# Mutating a nanobody against a sigma factor 70 region 4 protein

The target was an RNA polymerase sigma factor 70 region 4 type 2 domain-containing protein from Actinomycetota.

Target sequence: MSPEEFTATYRQLLPQITKYLARRVSPSDVEEIASRIFEIAWLKRTQAPKGFELPWLYRIAGYVVANHRRSENTKASFLLGFRPIDSSPSAEEIAISDLALSEAWAKLTPAERLVISLSAFEGLDNPSAAITLEISTNAFALRLSKAKAKLRKLLS

Starting nanobody, numbered sequentially rather than by an antibody scheme: QVQLVESGGGMVQPGGSLRLSCAASGFTSNNDVSSWVRRAPGKGPEWVSTIIGFLDRTYYADSVKGRFTISRDNAKNTLYLQMNSLKPEDTALYYCARSSFGSILRGRSRHWGQGTQVTVSS

Co-folded model of the target and the binder:
Amino acid sequence: MSPEEFTATYRQLLPQITKYLARRVSPSDVEEIASRIFEIAWLKRTQAPKGFELPWLYRIAGYVVANHRRSENTKASFLLGFRPIDSSPSAEEIAISDLALSEAWAKLTPAERLVISLSAFEGLDNPSAAITLEISTNAFALRLSKAKAKLRKLLS
Amino acid sequence: QVQLVESGGGMVQPGGSLRLSCAASGFTSNNDVSSWVRRAPGKGPEWVSTIIGFLDRTYYADSVKGRFTISRDNAKNTLYLQMNSLKPEDTALYYCARSSFGSILRGRSRHWGQGTQVTVSS
């Protein structure tokens, strides 16, 4: 695969990698970490499963983010700033407030947040998310079900 | 560019039914967190109902429990409020507010529609 072929295949995935990183690292680090992810993807491009390039990139991203966190504050990367100010017609009394959602999310483990994020935020189906985590599809489905059940309980 | 358009309001007698719709453009999410809020004449906003799509959970204000049902149609990107057994006190301008769980965690404001009027009178 030439550099041109790689760029043509993977350029369209950069927005999704950028969104993935924005949920997990400081905004100032997103470009540097994205560069690292695509550099590793280039070096390992023969290992990419055809038709599953995005979940394979998310696997690489998970390793790069984990290494980055050894030198960073990981709590900030999973709890983006909460802005409780609604513009208009702002209801101060939505029963499930943005704060309640953020607090419930913060009470999940990193592993629980990851499985929900891959499914709900990254939009991966169970087989694709299982590729990302290097586990079976059934194992992913079970972990996702348990994590969602915990989040439901936290939101009463 | 997100735009929300409510529809389905109108005048109805007590005991009647209406179905409100909130069609979205520029917004799609399987992790939708969306609400209906109403404002009666001379009063502040009152929360009515919330749906958290990826948890399959719905929530209702006590004043509407058993009478109202929130739902959504992912294919049409539309939020609904089915209102049954309507009472004069349900008279209000009804707004939809839509977001996603990820956007909420990032501190982003909800998107709001312009509202649709519901009037319940004899």
């Amino acid at each position: 695969m030439s550099p041109e072929e790689f760029t043509a295949t993977y350029r369209q995935l950069l927005p999704q990698i950028t969104k993935y990183l924005a949920r997990r690292v400081s905004p100032s680090d997103v470009e540097e970490i994205a560069s690292r992810i695509f550099e590793i993807a280039w070096l390992k491009r023969t290992q990419a499963p055809k038709g599953f390039e995005l979940p394979w990139l998310y696997r690489i991203a998970g390793y790069v983010v984990a290494n980055h966190r050894r030198s960073e504050n990981t709590k900030a990367s999973f709890l983006l700033g909460f802005r409780p100010i609604d513009s208009s017609p702002s209801a101060e009394e939505i029963a499930i407030s943005d704060l309640a959602l953020s607090e419930a999310w913060a009470k999940l483990t990193p592993a629980e947040r990851l499985v929900i994020s891959l499914s709900a935020f990254e939009g991966l189906d169970n087989p694709s998310a299982a590729i990302t985590l290097e586990i079976s599809t059934n194992a992913f489905a079970l972990r996702l079900s348990k994590a969602k059940a915990k989040l439901r309980k936290l939101l009463s | 560019q997100v735009q929300l358009v409510e529809s389905g309001g109108g005048m109805v007698q007590p005991g009647g039914s209406l179905r409100l719709s909130c069609a979205a453009s520029g917004f799609t999410s399987n992790n939708d967190v969306s609400s209906w809020v109403r404002r009666a004449p001379g009063k502040g906003p009152e929360w009515v109902s919330t749906i958290i799509g990826f948890l399959d959970r719905t929530y209702y204000a006590d004043s509407v429990k058993g009478r109202f049902t929130i739902s959504r149609d992912n294919a049409k990107n539309t939020l609904y409020l089915q209102m049954n057994s309507l009472k004069p006190e349900d008279t209000a301008l009804y707004y939809c507010a839509r977001s996603s769980f990820g956007s909420i965690l990032r501190g982003r404001s909800r998107h709001w529609g312009q509202g649709t009027q519901v009037t319940v009178s004899s």

All structures and binding outcomes described here came from computation, and none was measured.

## I104Y/L105V

Should I104Y/L105V be adopted, the prediction ran, the target would be held far more weakly than by the starting design, our first baseline. In the binder's CDR3, I104 had rested against target D98 and L101, and L105 against target S102, W105 and F121. The variant could not be placed reliably. A bulky ring beside a shortened side chain may have spoiled the fit to this helical surface.

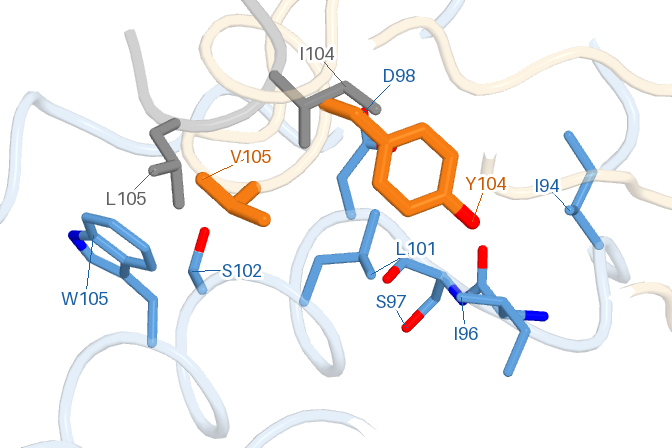
I104Y/L105V laid onto the baseline pose, with old side chains gray, new ones orange, and target residues, including D98, L101 and W105, blue. These views use one predicted model apiece and draw its polar contacts as dashes; the text follows the consensus of the predictions, so the two can differ.

## F101W/R106M

F101W/R106M left the predicted hold on the target looser than the baseline's. Binder F101 had sat in a hydrophobic cluster of target L101, W105, F121 and L151, while binder R106 lay near the similarly charged target R23. No dependable pose emerged, so I can only suspect that tryptophan was too large for the cluster.

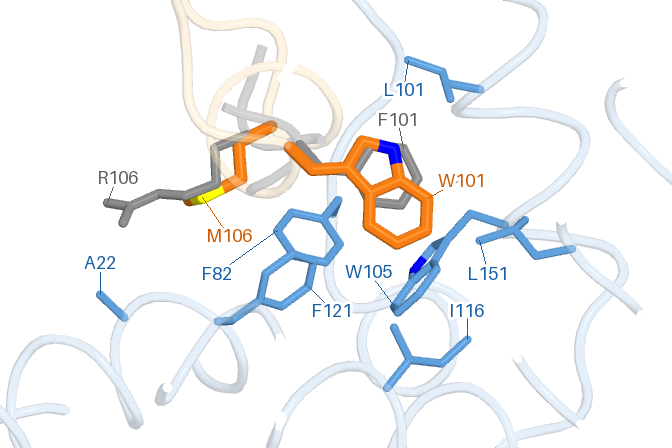
F101W/R106M with target A22, L101, W105, F121 and L151.

## G102M/R106I

One would have expected the G102M/R106I variant to bind about as tightly as the baseline. Binder G102 in CDR3 had only grazed target F121, whereas methionine lay against both target F121 and R23. Isoleucine at binder 106 removed the charge near that arginine but found no lasting partner, and packing against target A120 passed from binder N31 to N30. The contacts did not explain why these apparent gains bought nothing, and the baseline stood.

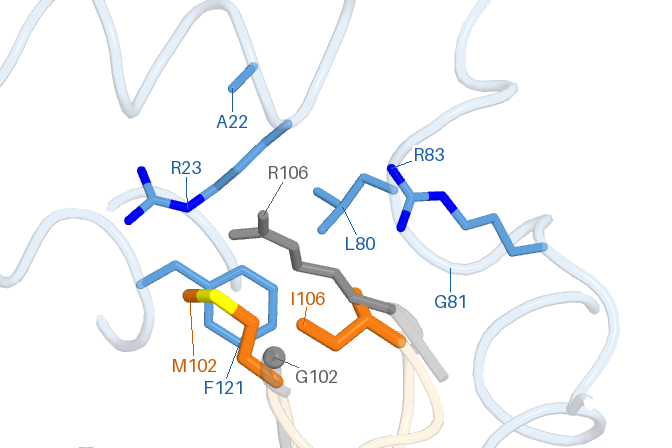
G102M/R106I with target A22, R23 and F121.

## N30F/F101V

With N30F/F101V adopted, the target was predicted to be held more weakly than by the baseline. Binder N30 in CDR1 had merely brushed target S119, A120 and G123, and the variant gave no trustworthy pose. Valine probably could not span the cluster that binder F101 had filled, although the new ring in CDR1 may also have interfered.

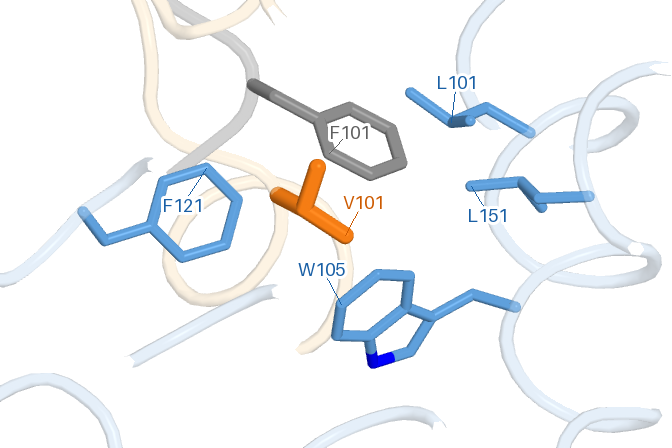
F101V with target L101, W105, F121 and L151.

## L55D/L105I

L55D/L105I left the modelled grip far looser than the baseline's. Binder L55 in CDR2 had lain along target K148, L151 and R152, with a backbone hydrogen bond to the last. Aspartate might look suited to those basic residues, but their long aliphatic stems also offer a nonpolar surface. Without a credible pose, losing that packing and moving the branch point at binder 105 both remained possible causes.

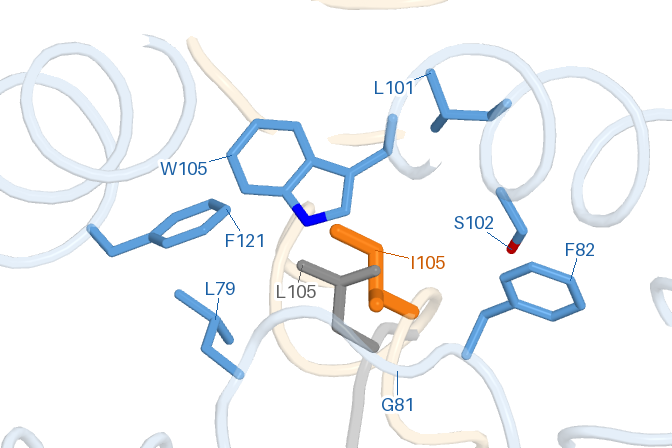
L105I with target L79, S102, W105 and F121.

## N31V/R106D

The N31V/R106D variant was expected to bind far more weakly than the baseline. Binder N31 in CDR1 had hydrogen-bonded to the backbone of target A120 and touched both that residue and F121. Valine removed its polar side chain, while aspartate at binder 106 could in principle have attracted target R23. The complex was too uncertain to show what either did.

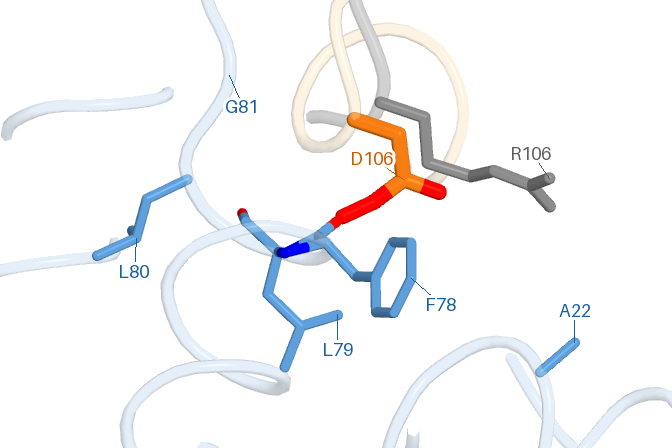
R106D with target A22, F78, L79 and L80.

## N31L/R106L

Were N31L/R106L adopted, the computed hold on the target would be weaker than the baseline's. Leucines replaced both the binder's amide beside target A120 and its charge near target R23, and no convincing pose resulted. Extra hydrophobic surface apparently did not make up for the polar groups removed.

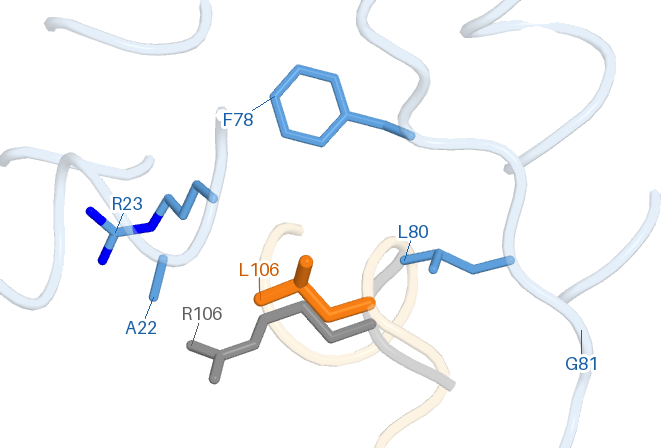
R106L with target A22, R23, F78 and L80.

## N30D/I52S

N30D/I52S made the predicted hold far looser than the baseline's. Both binder residues had been marginal, N30 skimming target S119, A120 and G123, and I52 in CDR2 just reaching target L101 and L155. Such light contacts did not explain the loss, and the variant had no reliable placement. Perhaps the isoleucine helped to shape CDR2.

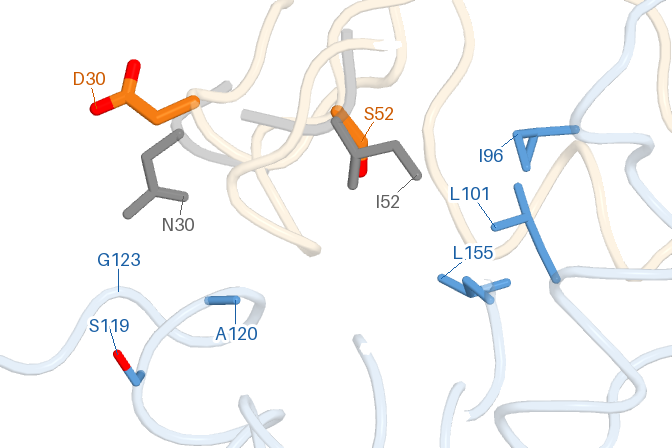
N30D/I52S laid onto the baseline pose, with target L101, S119, A120 and L155.

## T50F/F54D

One would have expected T50F/F54D to bind far more weakly than the baseline. In the binder's CDR2, T50 had made no persistent contact, but F54 had covered target I116, A120 and L151, its backbone hydrogen-bonded to target K148. No pose could be trusted. Burying a carboxylate against that nonpolar patch would probably be costly, and the added bulk at binder 50 may have contributed.

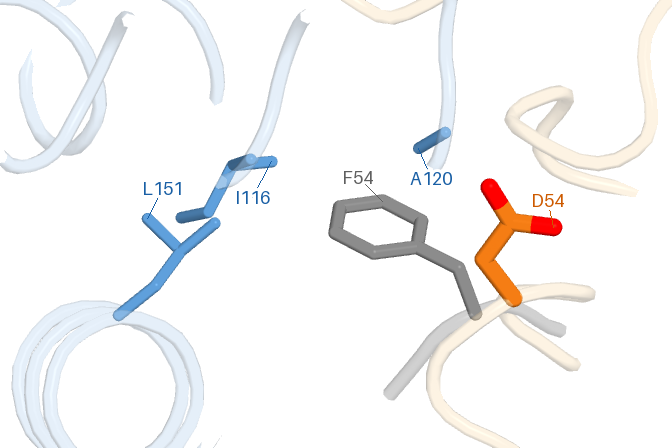
F54D laid onto the baseline pose, with target I116, A120 and L151.

## L105Y/R106M

Adopting L105Y/R106M was predicted to weaken binding relative to the baseline. Tyrosine at binder 105 kept target S102 and W105 but lost F121, and the methionine found no stable partner. The pose shifted, taking binder F101 off target L151 and bringing binder R57 near the positive target R152, although binder R110 gained packing against target D98. The larger ring may have pushed CDR3 out of position.

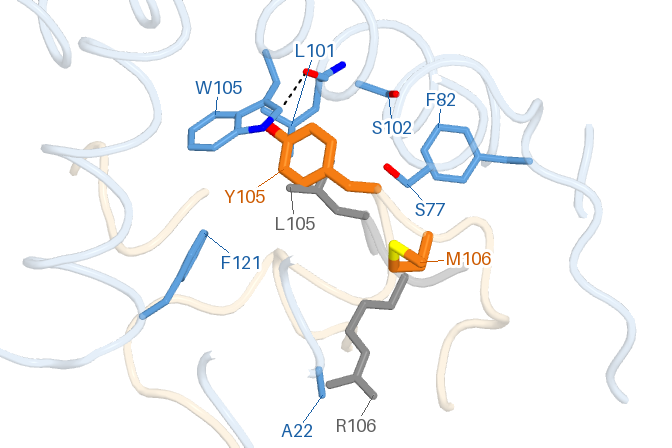
L105Y/R106M with target A22, S102, W105 and F121.

## N31M/F101I

N31M/F101I left the computed grip far looser than the baseline's. Both original binder residues had touched target F121, one from CDR1 and one from CDR3, and the variant lacked a dependable pose. Isoleucine preserved hydrophobicity but not the flat ring, hinting that shape mattered, though the methionine could equally have been responsible.

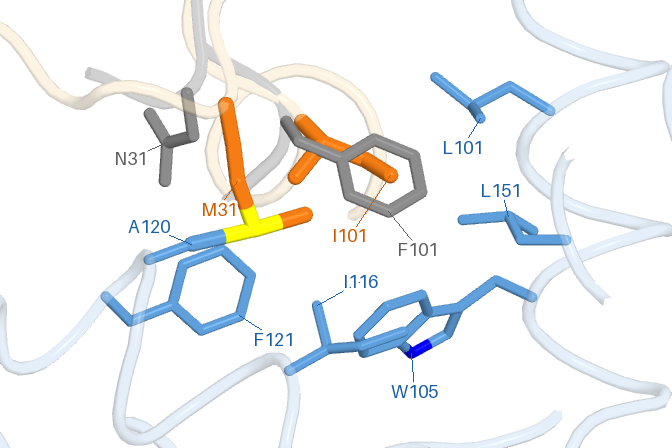
N31M/F101I with target L101, W105, A120, F121 and L151.

## L55F/F101K

The L55F/F101K variant was expected to bind more weakly than the baseline. Lysine at binder 101 made no sustained contact, and the nanobody took a different pose. There, binder F55 lay against target L101 and L151, without the leucine's contacts to target K148 and R152. A plausible reading is that the hydrophobic cluster would not accept a charge.

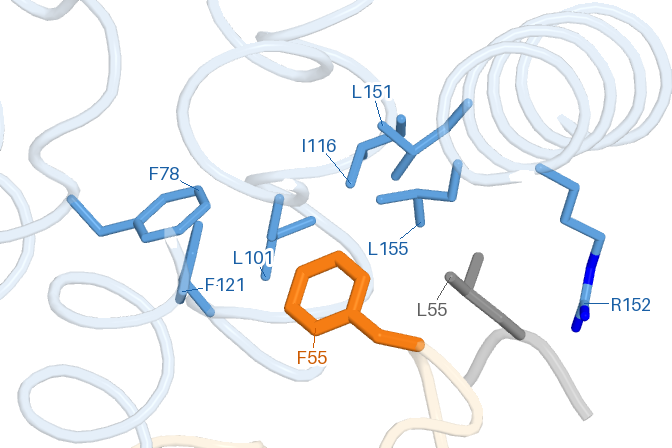
L55F with target L101, L151, R152 and L155.

## N31D/Y59N

Should N31D/Y59N be adopted, the modelling indicated, the target would be held more tightly than by the baseline. Binder D31 still sat against target A120 and F121, with a hydrogen bond between its own backbone and that of the alanine. Binder Y59 in CDR2 had scarcely reached target L155, and asparagine made no lasting contact, but binder R57 now packed against that leucine and hydrogen-bonded to its backbone. Either mutation could have supplied the gain, and both entered the new baseline.

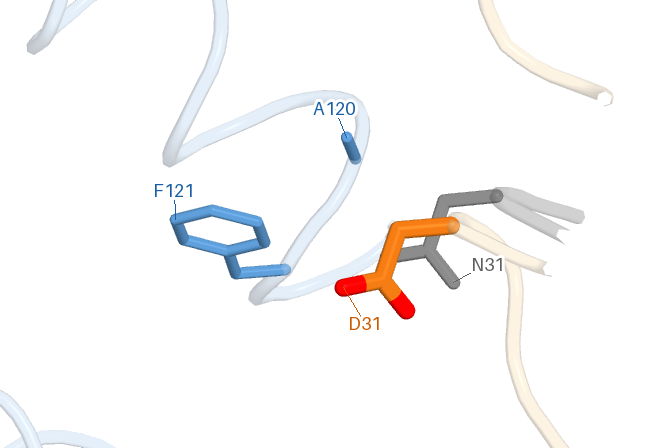
N31D with target A120 and F121.

## F54Y/N59Y

F54Y/N59Y left the predicted hold tighter than the new baseline's. Binder Y54 kept a ring against target I116 and A120 and the backbone bond to K148. It traded packing on target L151 for S119 and K148, and added a hydrogen bond to the serine, presumably through its hydroxyl. The restored binder Y59 took over the bond to the target L155 backbone from binder R57, which now touched target S156, while binder L55 lost target K148. This design became the baseline, suggesting that asparagine at 59 had been dispensable.

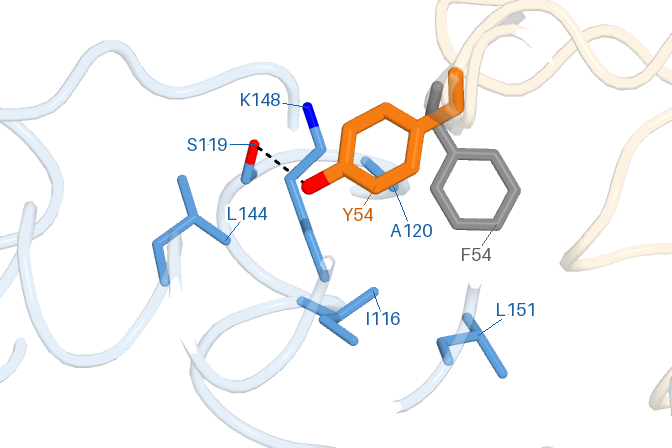
F54Y with target I116, S119, A120 and K148.

## G102E/S109K

One would have expected the G102E/S109K variant to bind more tightly than the baseline. Where glycine had hardly met target F121, binder E102 packed against target F121 and R23 and formed a salt bridge with the arginine. Binder 109 had no steady contact before or after, so I would favor the glutamate as the cause, though it was not tested alone. Binder W47, L55 and Y59 gained packing on target A95, K148 and I96 respectively, while binder D31 lost target A120 and binder W112 lost target I94. Both mutations were carried forward.

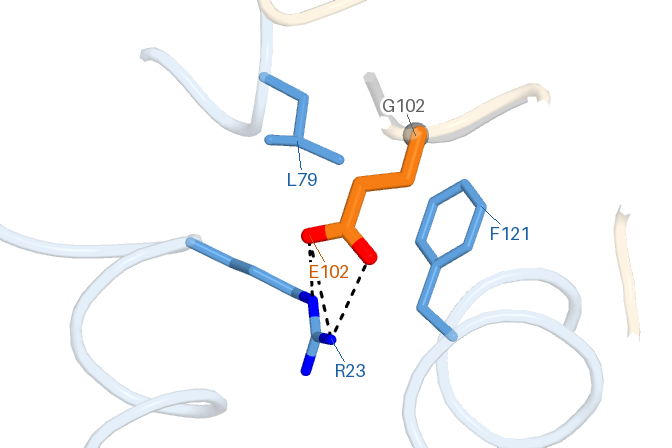
G102E with target R23, L79 and F121.

## Y54V/E102Q

With Y54V/E102Q adopted, the target was predicted to be held more weakly than by the baseline. Binder V54 retained target A120 and the backbone bond to K148, but lost the hydrogen bond to S119 and the packing on I116 and K148. Binder Q102 kept its packing, yet offered target R23 a neutral hydrogen bond in place of the salt bridge. Binder R57 and Y59 also lost their bonds to the target backbone, and binder R106 left target L79. Both mutations plausibly cost something.

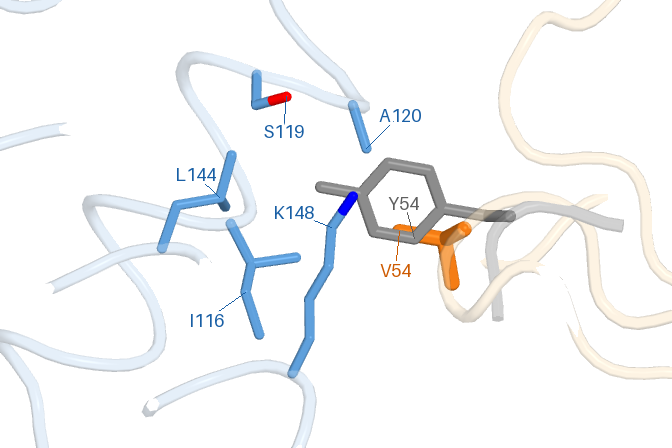
Y54V with target I116, S119, A120 and K148.

## Y54D/F101L

Y54D/F101L left the modelled hold looser than the baseline's. Binder D54 formed a salt bridge with target K148 but abandoned I116, S119 and A120. Leucine at binder 101 reached target L101, W105 and F121 but fell short of L151. Binder D31 regained target A120, whereas binder W47, Y59 and L105 lost target A95, I96 and F121 respectively. The new ion pair apparently could not repay the loss of two rings.

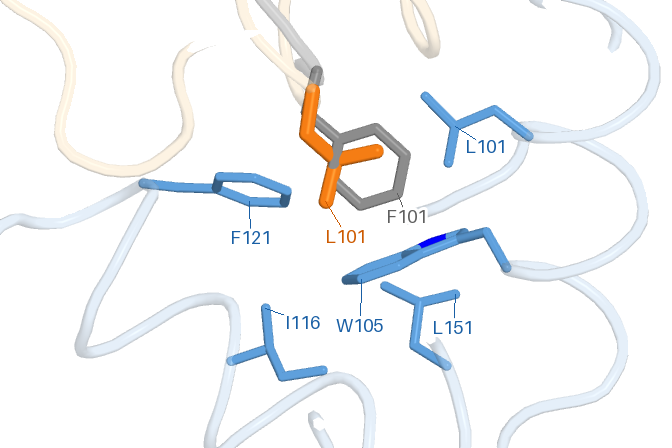
F101L with target L101, W105, F121 and L151.

## E102D/L105Q

The E102D/L105Q variant was expected to bind far more weakly than the baseline. Binder D102 preserved the glutamate's packing and its salt bridge to target R23. Binder Q105, however, kept only target S102 and W105, losing L79 and F121, and binder R106 also let go of target L79. This pointed to a polar amide in a largely nonpolar site, without clearing the shorter acid.

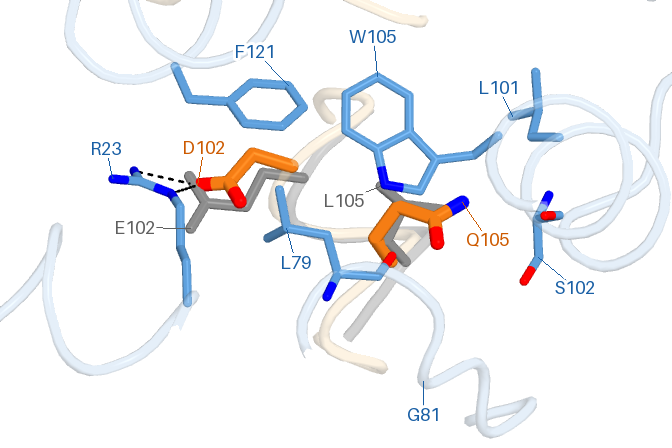
E102D/L105Q with target R23, L79, S102, W105 and F121.

## N31D/F54Y/G102E/S109K

The best design carried N31D/F54Y/G102E/S109K, with binder 59 back at its original tyrosine. It was predicted to bind far more tightly than the start, though its modelled interface was only moderately certain.

Final sequence: QVQLVESGGGMVQPGGSLRLSCAASGFTSNDDVSSWVRRAPGKGPEWVSTIIGYLDRTYYADSVKGRFTISRDNAKNTLYLQMNSLKPEDTALYYCARSSFESILRGRKRHWGQGTQVTVSS

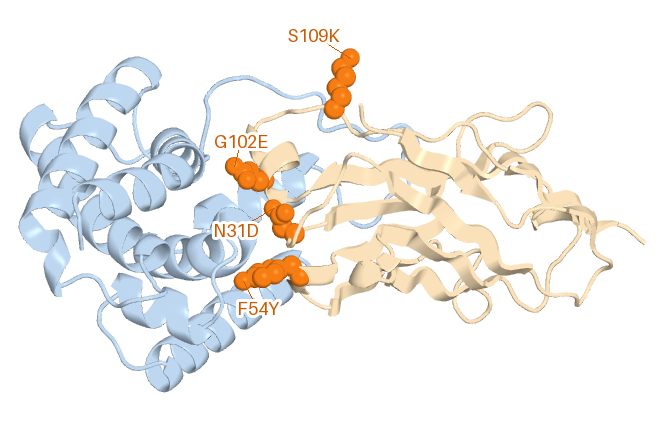
The whole final complex, with the target pale blue, the binder pale orange, and the side chains changed by N31D/F54Y/G102E/S109K as orange spheres.

Because mutations always came in pairs, the preferences at single positions remained inferences. The predictions favored a hydrophobic core of binder F101, I104 and L105 on the helical surface around target L101, W105 and F121. In CDR2 they favored a ring at 54, preferably tyrosine reaching target S119, and leucine at 55 along target K148, L151 and R152.

Around that core, the favored design had a small polar residue, aspartate, at binder 31, an acid at binder 102 facing target R23, and binder R110 paired with target D98. Binder Y59 and the framework residue W47 covered the target loop from E93 to I96.

The predictions went against designs that resized or reshaped binder F101 or L105, removed the ring at 54, put nonpolar residues at 31, or brought charged or amide side chains into the hydrophobic contacts. No design replacing binder R106 came out ahead, despite its nearness to target R23. What they favored was keeping the nonpolar core intact and adding matched polar partners at its rim.